The starting design is an 83-residue minibinder set against a phage tail assembly chaperone protein from an uncultured Caudovirales phage. Every structure and binding outcome described here comes from computer prediction, not from measurement.

Target sequence: MNIIFGKENIKQDNKYIVLELDTIRFQPTNKKVTAYCVVEQVPILDMPKVDSMRSLHENLLINYRKRDWNFCEQALEHLQGFWGSELDTYYSDLRTRIETYQEKAPEGEWDGCIEKSLSFT

Starting binder sequence: GPFQVLKKGAEENAEIFLTIFSFIMGAKPKKEPIIVDGKRVLEFETKAGKTYIFVVSKNGIYKYDKKDFKSEEEIKKAALEIN

Co-folded model of the target and the binder:
Amino acid sequence: MNIIFGKENIKQDNKYIVLELDTIRFQPTNKKVTAYCVVEQVPILDMPKVDSMRSLHENLLINYRKRDWNFCEQALEHLQGFWGSELDTYYSDLRTRIETYQEKAPEGEWDGCIEKSLSFT
Amino acid sequence: GPFQVLKKGAEENAEIFLTIFSFIMGAKPKKEPIIVDGKRVLEFETKAGKTYIFVVSKNGIYKYDKKDFKSEEEIKKAALEIN
Repeated sequence: MNIIFGKENIKQDNKYIVLELDTIRFQPTNKKVTAYCVVEQVPILDMPKVDSMRSLHENLLINYRKRDWNFCEQALEHLQGFWGSELDTYYSDLRTRIETYQEKAPEGEWDGCIEKSLSFT
Repeated sequence: GPFQVLKKGAEENAEIFLTIFSFIMGAKPKKEPIIVDGKRVLEFETKAGKTYIFVVSKNGIYKYDKKDFKSEEEIKKAALEIN
């Protein structure tokens, strides 16, 4: 399982599945960086299931930005365990964020980005 | 062989990449970074319990699974082969 930023770092041979992860906004520059996960090619007999789970992952992110927490929790129930342990770390962290947002929704113009500052030493 | 995780501006963007990797994978450094032939060599353990080696060079950031190495000498030799 490989984390990259920017689609230009992905091989162009159509042998890989690419899943969008978080978009992170870095301060003070206000730079946005989208992380992606590159998944190794799966056998062709598994491709209908893989395509279904890829679409579910994409819809998870769409509905997350729409603040549709119920859809997100149902999607996460199905996605957990499918891609492997490292993606499960991401899904578990996202579930925890959603539980927080169910208690208190993000205010105002929240766009789904994670805010981070660069450490300088 | 390694996976190249970043091509352009690798040295300039290494902190950004490592920050994102640490956040998403719940990863933490396991050792102090070392320098091999002018390249930083970093070791991270993810929340899932996997340990990765990153080699940061002017031409990219390269990732290895630590389990593929038998010793630190093998890690240093791999880092020497990165341009």

The binder lays its first helix across a largely hydrophobic surface. Binder I16, F17, I20 and F21 cover a patch formed by target I3, F5, I24, F26 and V33, while binder F23 rests against target I114 and K116. From the first strand, binder F3 meets target N2 and I4. Polar contacts lie alongside: binder K47 forms a salt bridge with target D93, binder Y52 hydrogen-bonds to target E86, and binder K63 to target N2 and the backbone of target M1. Each step edits the running best, initially this design, and all edits are to the binder.

If N13Y were made in the first helix, would you expect a stronger or weaker binder?

Result: Weaker, by prediction. The asparagine only grazes target F5 and K31, whereas tyrosine settles against target F5. An added aromatic contact looks attractive, so the contacts do not explain the decline. The edit is dropped.

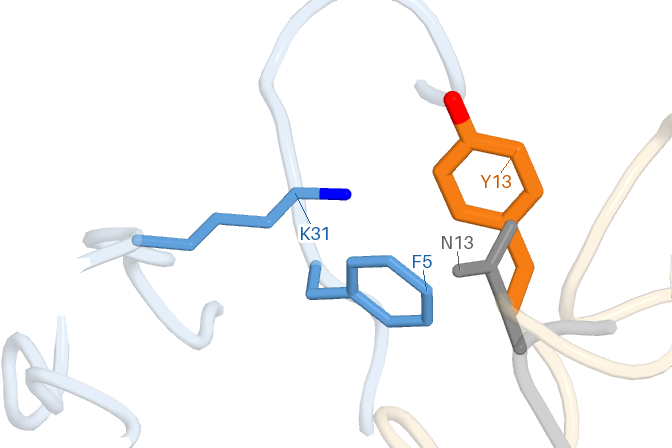
N13Y near target F5 and K31, with the old side chain gray, the new one orange and target residues blue. These views use one predicted model apiece and draw its polar contacts as dashes; the text counts only contacts that most of the models share.

What do you predict T46Y, in the fourth strand, does to target engagement?

Result: Probably weaker engagement. The threonine sits at the fringe of target E86. With tyrosine, the binder's placement is too uncertain to read contacts from, so the cause remains unknown. Threonine stays.

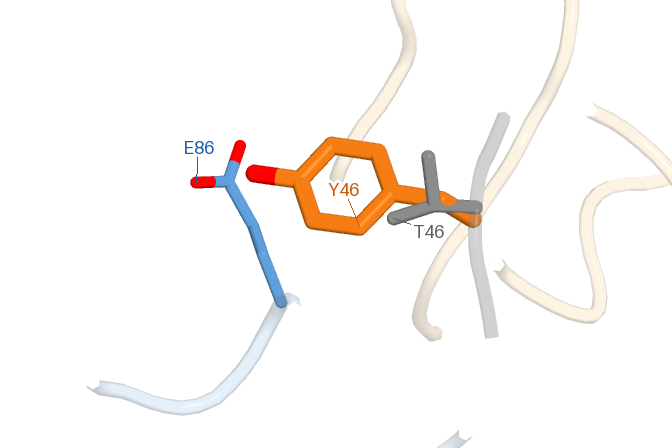
T46Y near target E86.

Could you say whether L6S, in the first strand, is a favourable change for binding?

Result: Neutral, as modelled. Leucine and serine each just brush target N9, which suggests that little depends on this side chain's size here. The starting design remains the running best.

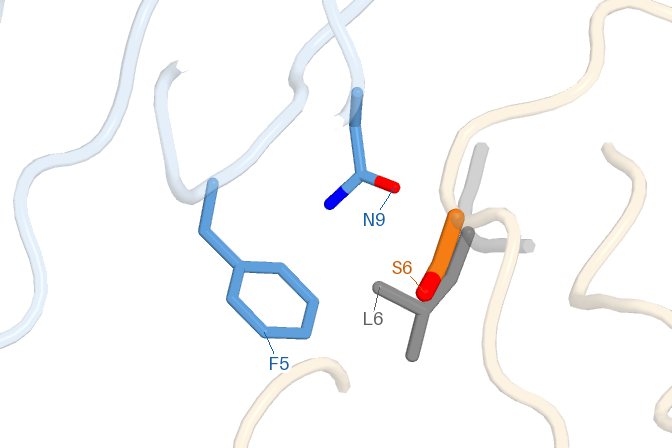
L6S near target F5 and N9.

Is F17Y together with L18F, both in the first helix, an upgrade over the running best?

Result: Yes, a predicted upgrade. Binder Y17 keeps the contact with target F5, adds one with target I3, and hydrogen-bonds to that residue's backbone, a natural use for a hydroxyl. Position 18 has no lasting target contact before or after, and binder F3 trades target I4 for V38. Neither edit can be credited alone, and both are carried forward.

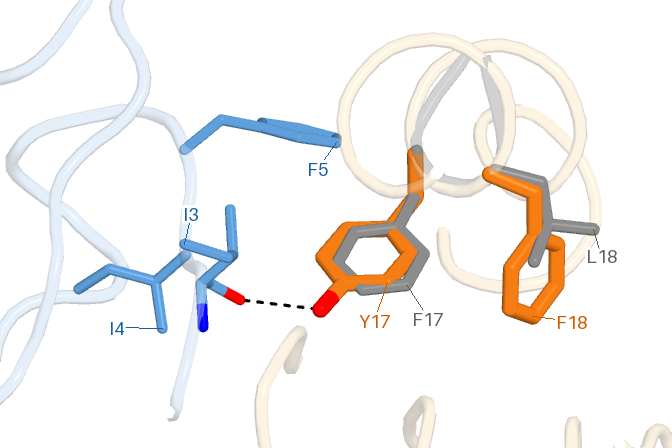
F17Y and L18F with target I3, I4 and F5.

Assuming F3V were built into the first strand, would it beat the running best?

Result: Probably not; it is expected to fall short. Phenylalanine touches target N2 and V38, but valine reaches only N2. Binder Y17 also stops resting against target I3, and binder Y52 loses a hydrogen bond that the running best makes to the backbone of target M1. The large ring may help seat its neighbours, and it stays.

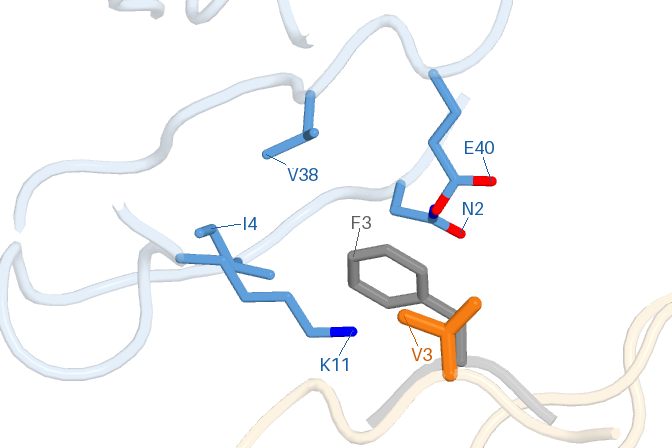
F3V near target N2, I4, V38 and E40.

If K7R in a loop and F21M in the first helix were made together, would the binder be stronger or weaker?

Result: Neither; predicted binding is comparable. Position 7 hydrogen-bonds to target N9 through backbone, which arginine preserves. Methionine, also hydrophobic, takes over the ring's contact with target I3. Both substitutions conserve the chemistry, and neither is kept.

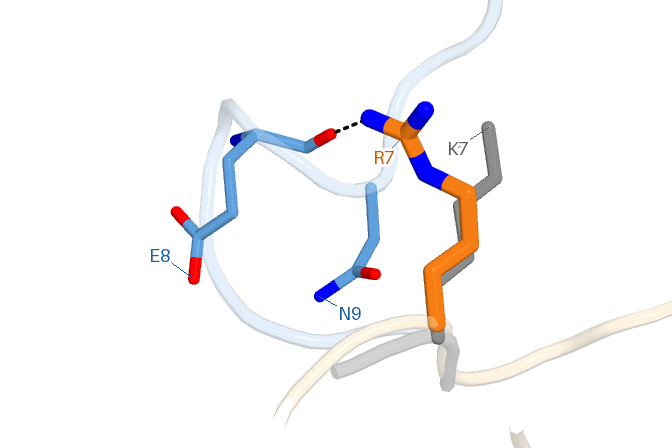
K7R near target E8 and N9.

What would you predict for engagement with Y17N and F23Y, both in the first helix?

Result: Probably weaker engagement. Binder N17 still touches target F5 but gives up target I3, hydrogen bond included. Binder Y23 retains target I114 and K116 and adds a hydrogen bond to target R97. A polar asparagine may suit the hydrophobic patch poorly, though the edits cannot be separated. Both are dropped.

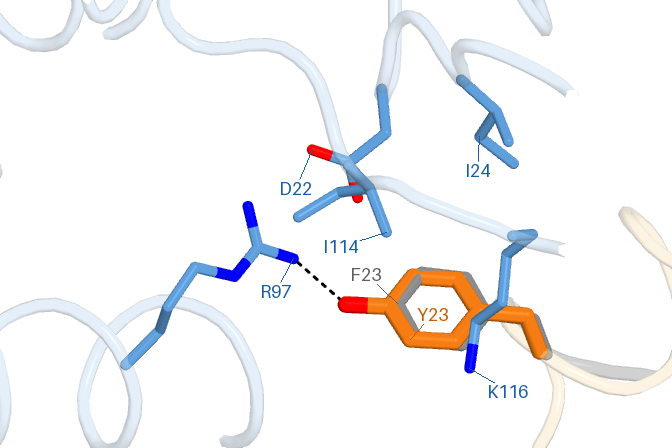
F23Y near target R97, I114 and K116.

Would you call F3R in the first strand, with F21Y in the first helix, favourable for binding?

Result: No, the prediction is unfavourable. Binder R3 keeps target N2 and forms a salt bridge with target E40, but loses target V38, and the bond from binder Y52 to target M1 disappears again. Binder Y21 still meets target I3. The charge pair may be a poor replacement for the ring, although the tyrosine could also contribute. Neither is kept.

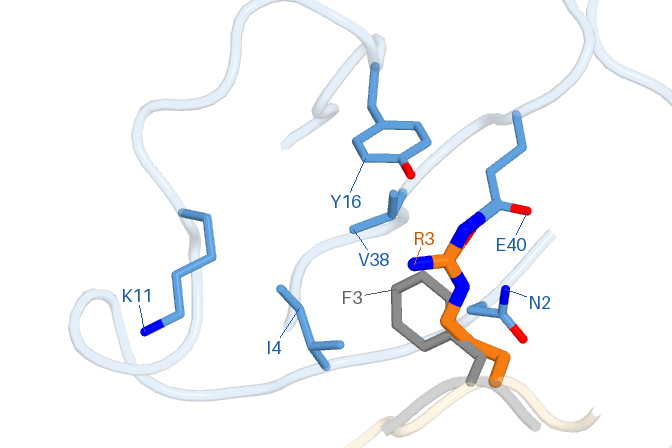
F3R near target N2, V38 and E40.

Is T19E in the first helix, with K63E in the sixth strand, an upgrade?

Result: No, a predicted downgrade. Binder E19 leaves target F26 for a salt bridge with target K116 and a hydrogen bond to target S119. Binder E63 still touches target N2 but loses the lysine's hydrogen bonds to it and to target M1. Unlike lysine, a carboxylate cannot donate to a backbone carbonyl, which may be part of the cost. The pair is dropped.

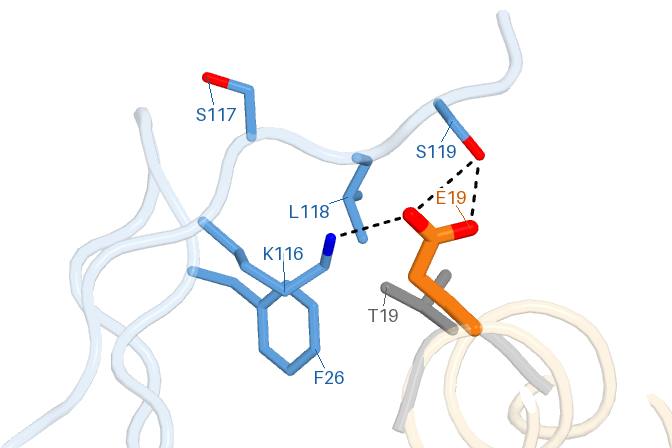
T19E near target F26, K116 and S119.

Assuming the helix variant Y17V were built, would it beat the running best?

Result: Probably not; they are predicted to be even. Valine keeps target F5 while losing both the contact and the hydrogen bond with target I3. That bond therefore seems dispensable, and a hydrophobic side chain against target F5 may be enough. Tyrosine stays.

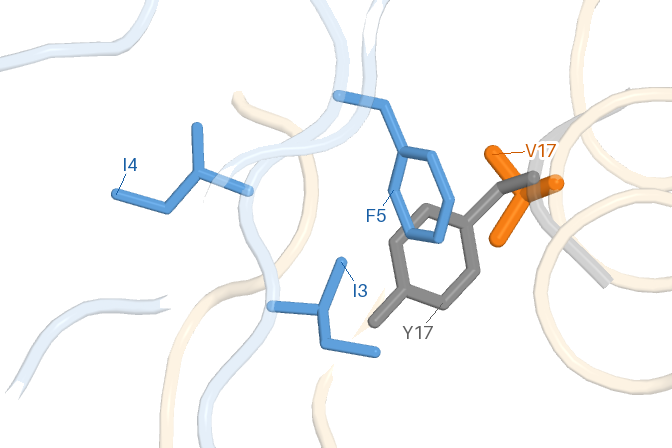
Y17V near target I3, I4 and F5.

If F3L were made in the first strand, would you expect a stronger or weaker binder?

Result: Weaker, as modelled. Like valine, leucine holds target N2 but misses V38, and binder Y17 and Y52 suffer the same losses. Hydrophobicity alone appears insufficient; the ring's reach and shape probably matter. The edit is dropped.

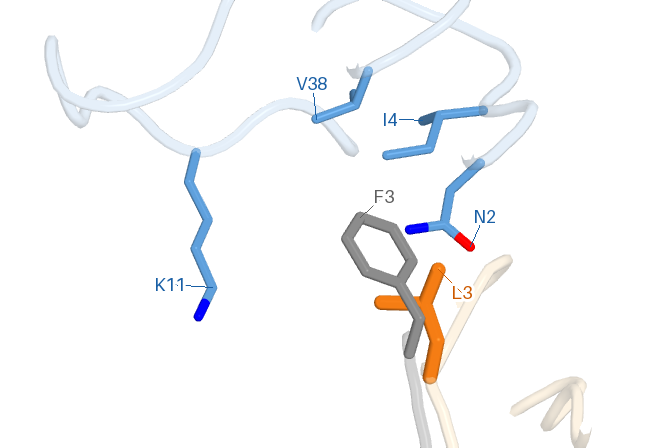
F3L near target N2, I4 and V38.

What do you predict from N13A in the first helix plus K63L in the sixth strand?

Result: Probably weaker engagement. In the running best, binder N13 lies against target F5, which alanine hardly reaches. Binder L63 stays beside target N2, but its hydrocarbon side chain cannot replace the hydrogen bonds to target M1 and N2. Both replacements of K63 lose these bonds, hinting that they matter, though each comes with another edit. Neither edit is kept.

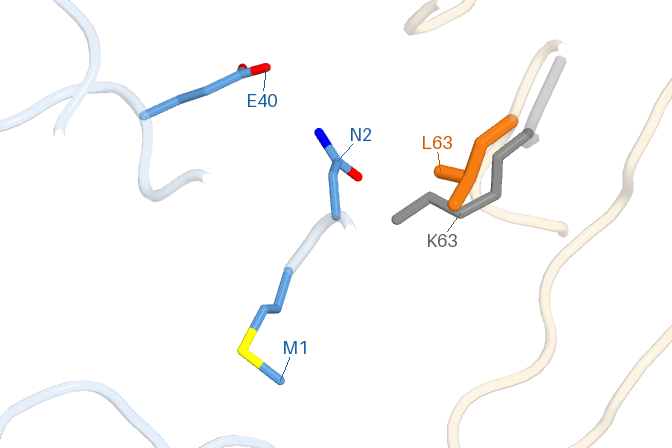
K63L near target M1, N2 and E40.

Could you say whether F23M, in the first helix, is favourable for binding?

Result: Neutral, by prediction. Methionine keeps target I114 and exchanges target K116 for I24, while binder T19 shifts from target F26 to K116. A flexible hydrophobic chain seems to serve about as well as a ring here. Phenylalanine stays.

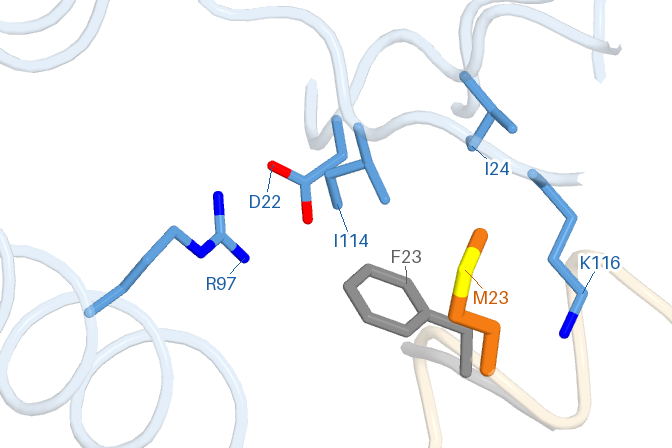
F23M near target I24, I114 and K116.

Is T19F, in the same helix, an upgrade over the running best?

Result: No, a predicted sideways move. The ring keeps target F26 and adds K116 and F120. However, binder I16 loses target L118, and binder K63 its bond to target M1, so gains and losses may cancel. Threonine stays.

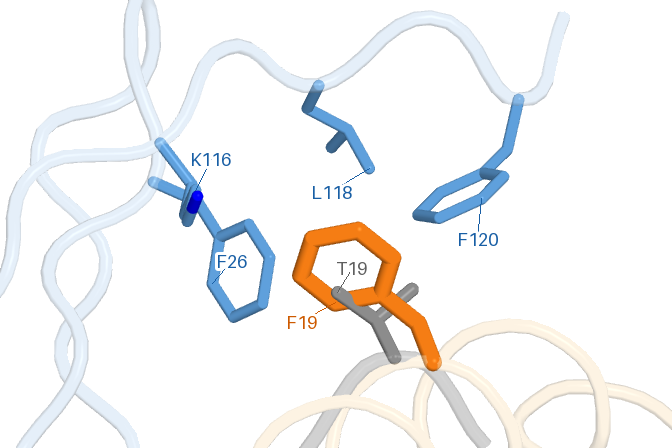
T19F near target F26, K116, L118 and F120.

Assuming F23E and I24H were both built into that helix, would the variant beat the running best?

Result: No; it is expected to fall far short. Binder E23 forms a salt bridge with target K116 but abandons I114. Binder H24 keeps target L21, adds I3, D22 and Y90, and hydrogen-bonds to D22. Burying polar groups costs them their contact with water, which plausibly outweighs the new bonds, though neither edit is tested alone. Both are dropped.

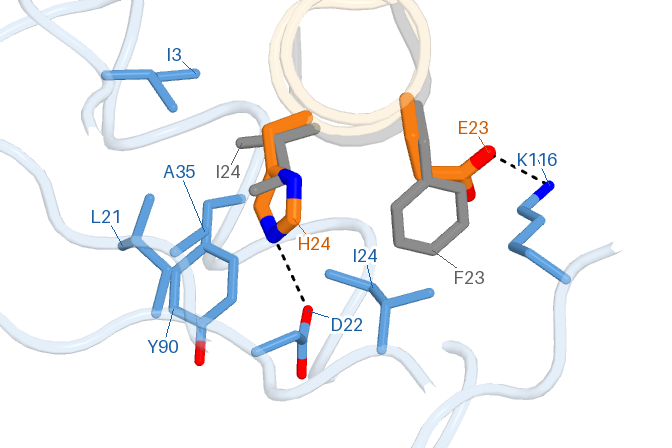
I24H and F23E with target I3, L21, D22, Y90 and K116.

If I20L in the first helix and Y52I in the fifth strand were made, would the binder be stronger or weaker?

Result: Weaker, as predicted. Binder L20 keeps target F5, I24 and V33 but swaps F26 for A35. Binder I52 has no persistent target contact, forfeiting the tyrosine's hydrogen bonds to target M1 and E86. That looks like the larger loss, but the altered fit at position 20 may share the blame. Neither is kept.

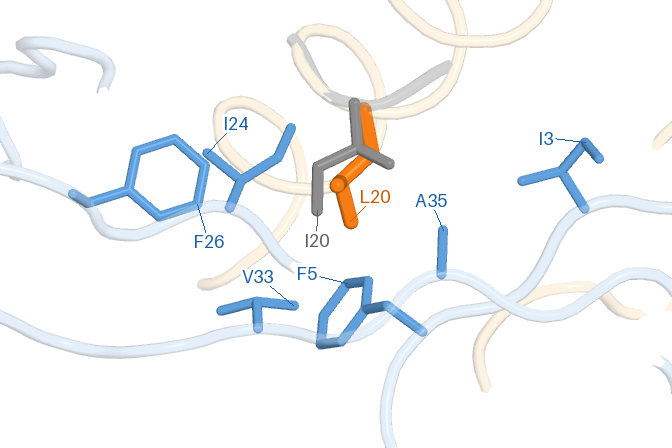
I20L near target F5, I24, F26, V33 and A35.

What do you predict E15G, in the first helix, does to engagement?

Result: Probably much stronger engagement. The glutamate only skims target L118, and glycine lies lightly against target L118, F120 and T121. The firmer gains are elsewhere: binder F18 meets target F120, binder I16 meets target K31, and binder F3 meets target I10. Glycine usually destabilises a helix, but removing a charged side chain may let the target's C-terminal tail settle closer. This design becomes the running best.

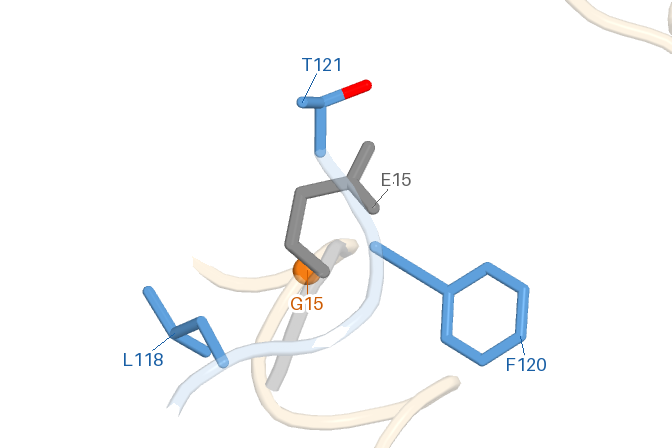
E15G near target L118, F120 and T121.

Would you call the loop edit K8Y favourable for binding?

Result: Neutral, as modelled. Lysine grazes target N9, and tyrosine grazes target E8 and N9. The position seems too peripheral for either charge or a ring to matter much. Lysine stays.

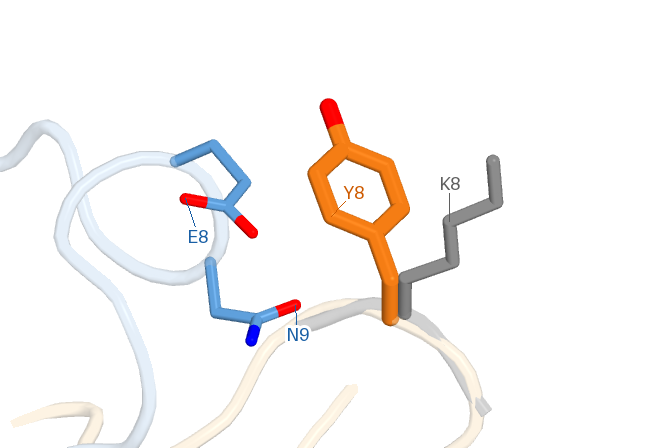
K8Y near target E8 and N9.

Is F3Q in the first strand, with Y17W in the first helix, an upgrade?

Result: No, a predicted downgrade. Binder Q3 keeps target N2 and hydrogen-bonds to target E40, but gives up the ring's contacts with target I10, Y16 and V38. Binder W17 preserves target F5 and the bond to the backbone of target I3, with less packing against that residue. The bond from binder Y52 to target M1 is lost again. This echoes the other replacements of F3, though tryptophan may contribute. Both edits are dropped.

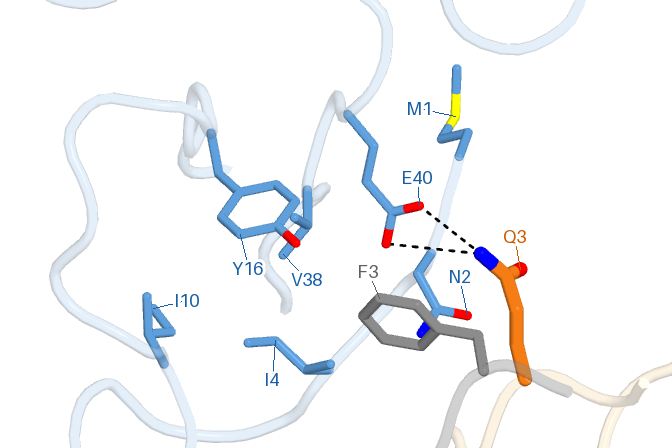
F3Q near target N2, I10, Y16, V38 and E40.

The best design overall carries E15G, F17Y and L18F. It is predicted to bind far better than the start, with a confidently modelled interface.

Final binder sequence: GPFQVLKKGAEENAGIYFTIFSFIMGAKPKKEPIIVDGKRVLEFETKAGKTYIFVVSKNGIYKYDKKDFKSEEEIKKAALEIN

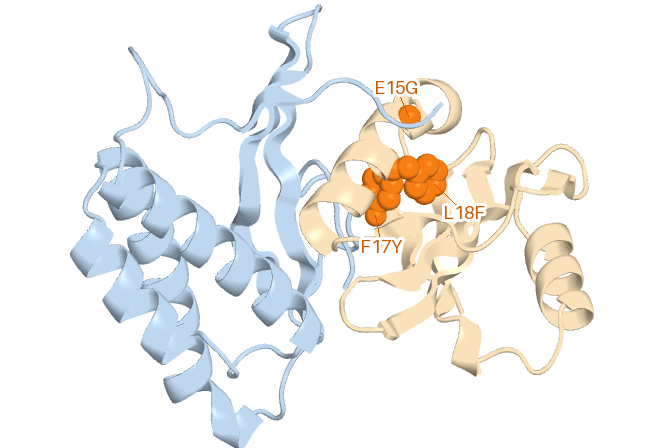
The final complex, with the target pale blue, the binder pale orange and the side chains that differ from the start as orange spheres.

For this target, the predictions favour a hydrophobic helix face, with binder I16, Y17, I20, F21, F23 and I24 covering the surface around target I3, F5, L21, F26 and I114. That face allows some freedom: valine at binder position 17 and methionine at 21 or 23 are tolerated. Binder position 3 appears stricter, preferring phenylalanine to reach target V38. At the target's tail, the predictions favour glycine at binder position 15, with binder F18, S22, P29 and F44 gathered around target F120.

They also favour keeping binder Y52 and K63 as hydrogen-bond partners for target M1, N2 and E86, though that evidence comes from paired edits. The salt bridge from binder K47 to target D93 persists but is untested. The changes to avoid are tyrosine at binder position 13 or 46, smaller aliphatic side chains at 3, and trading hydrophobic contacts for polar ones, above all at 23 and 24 together. Every variant that makes a new salt bridge here is predicted to bind worse.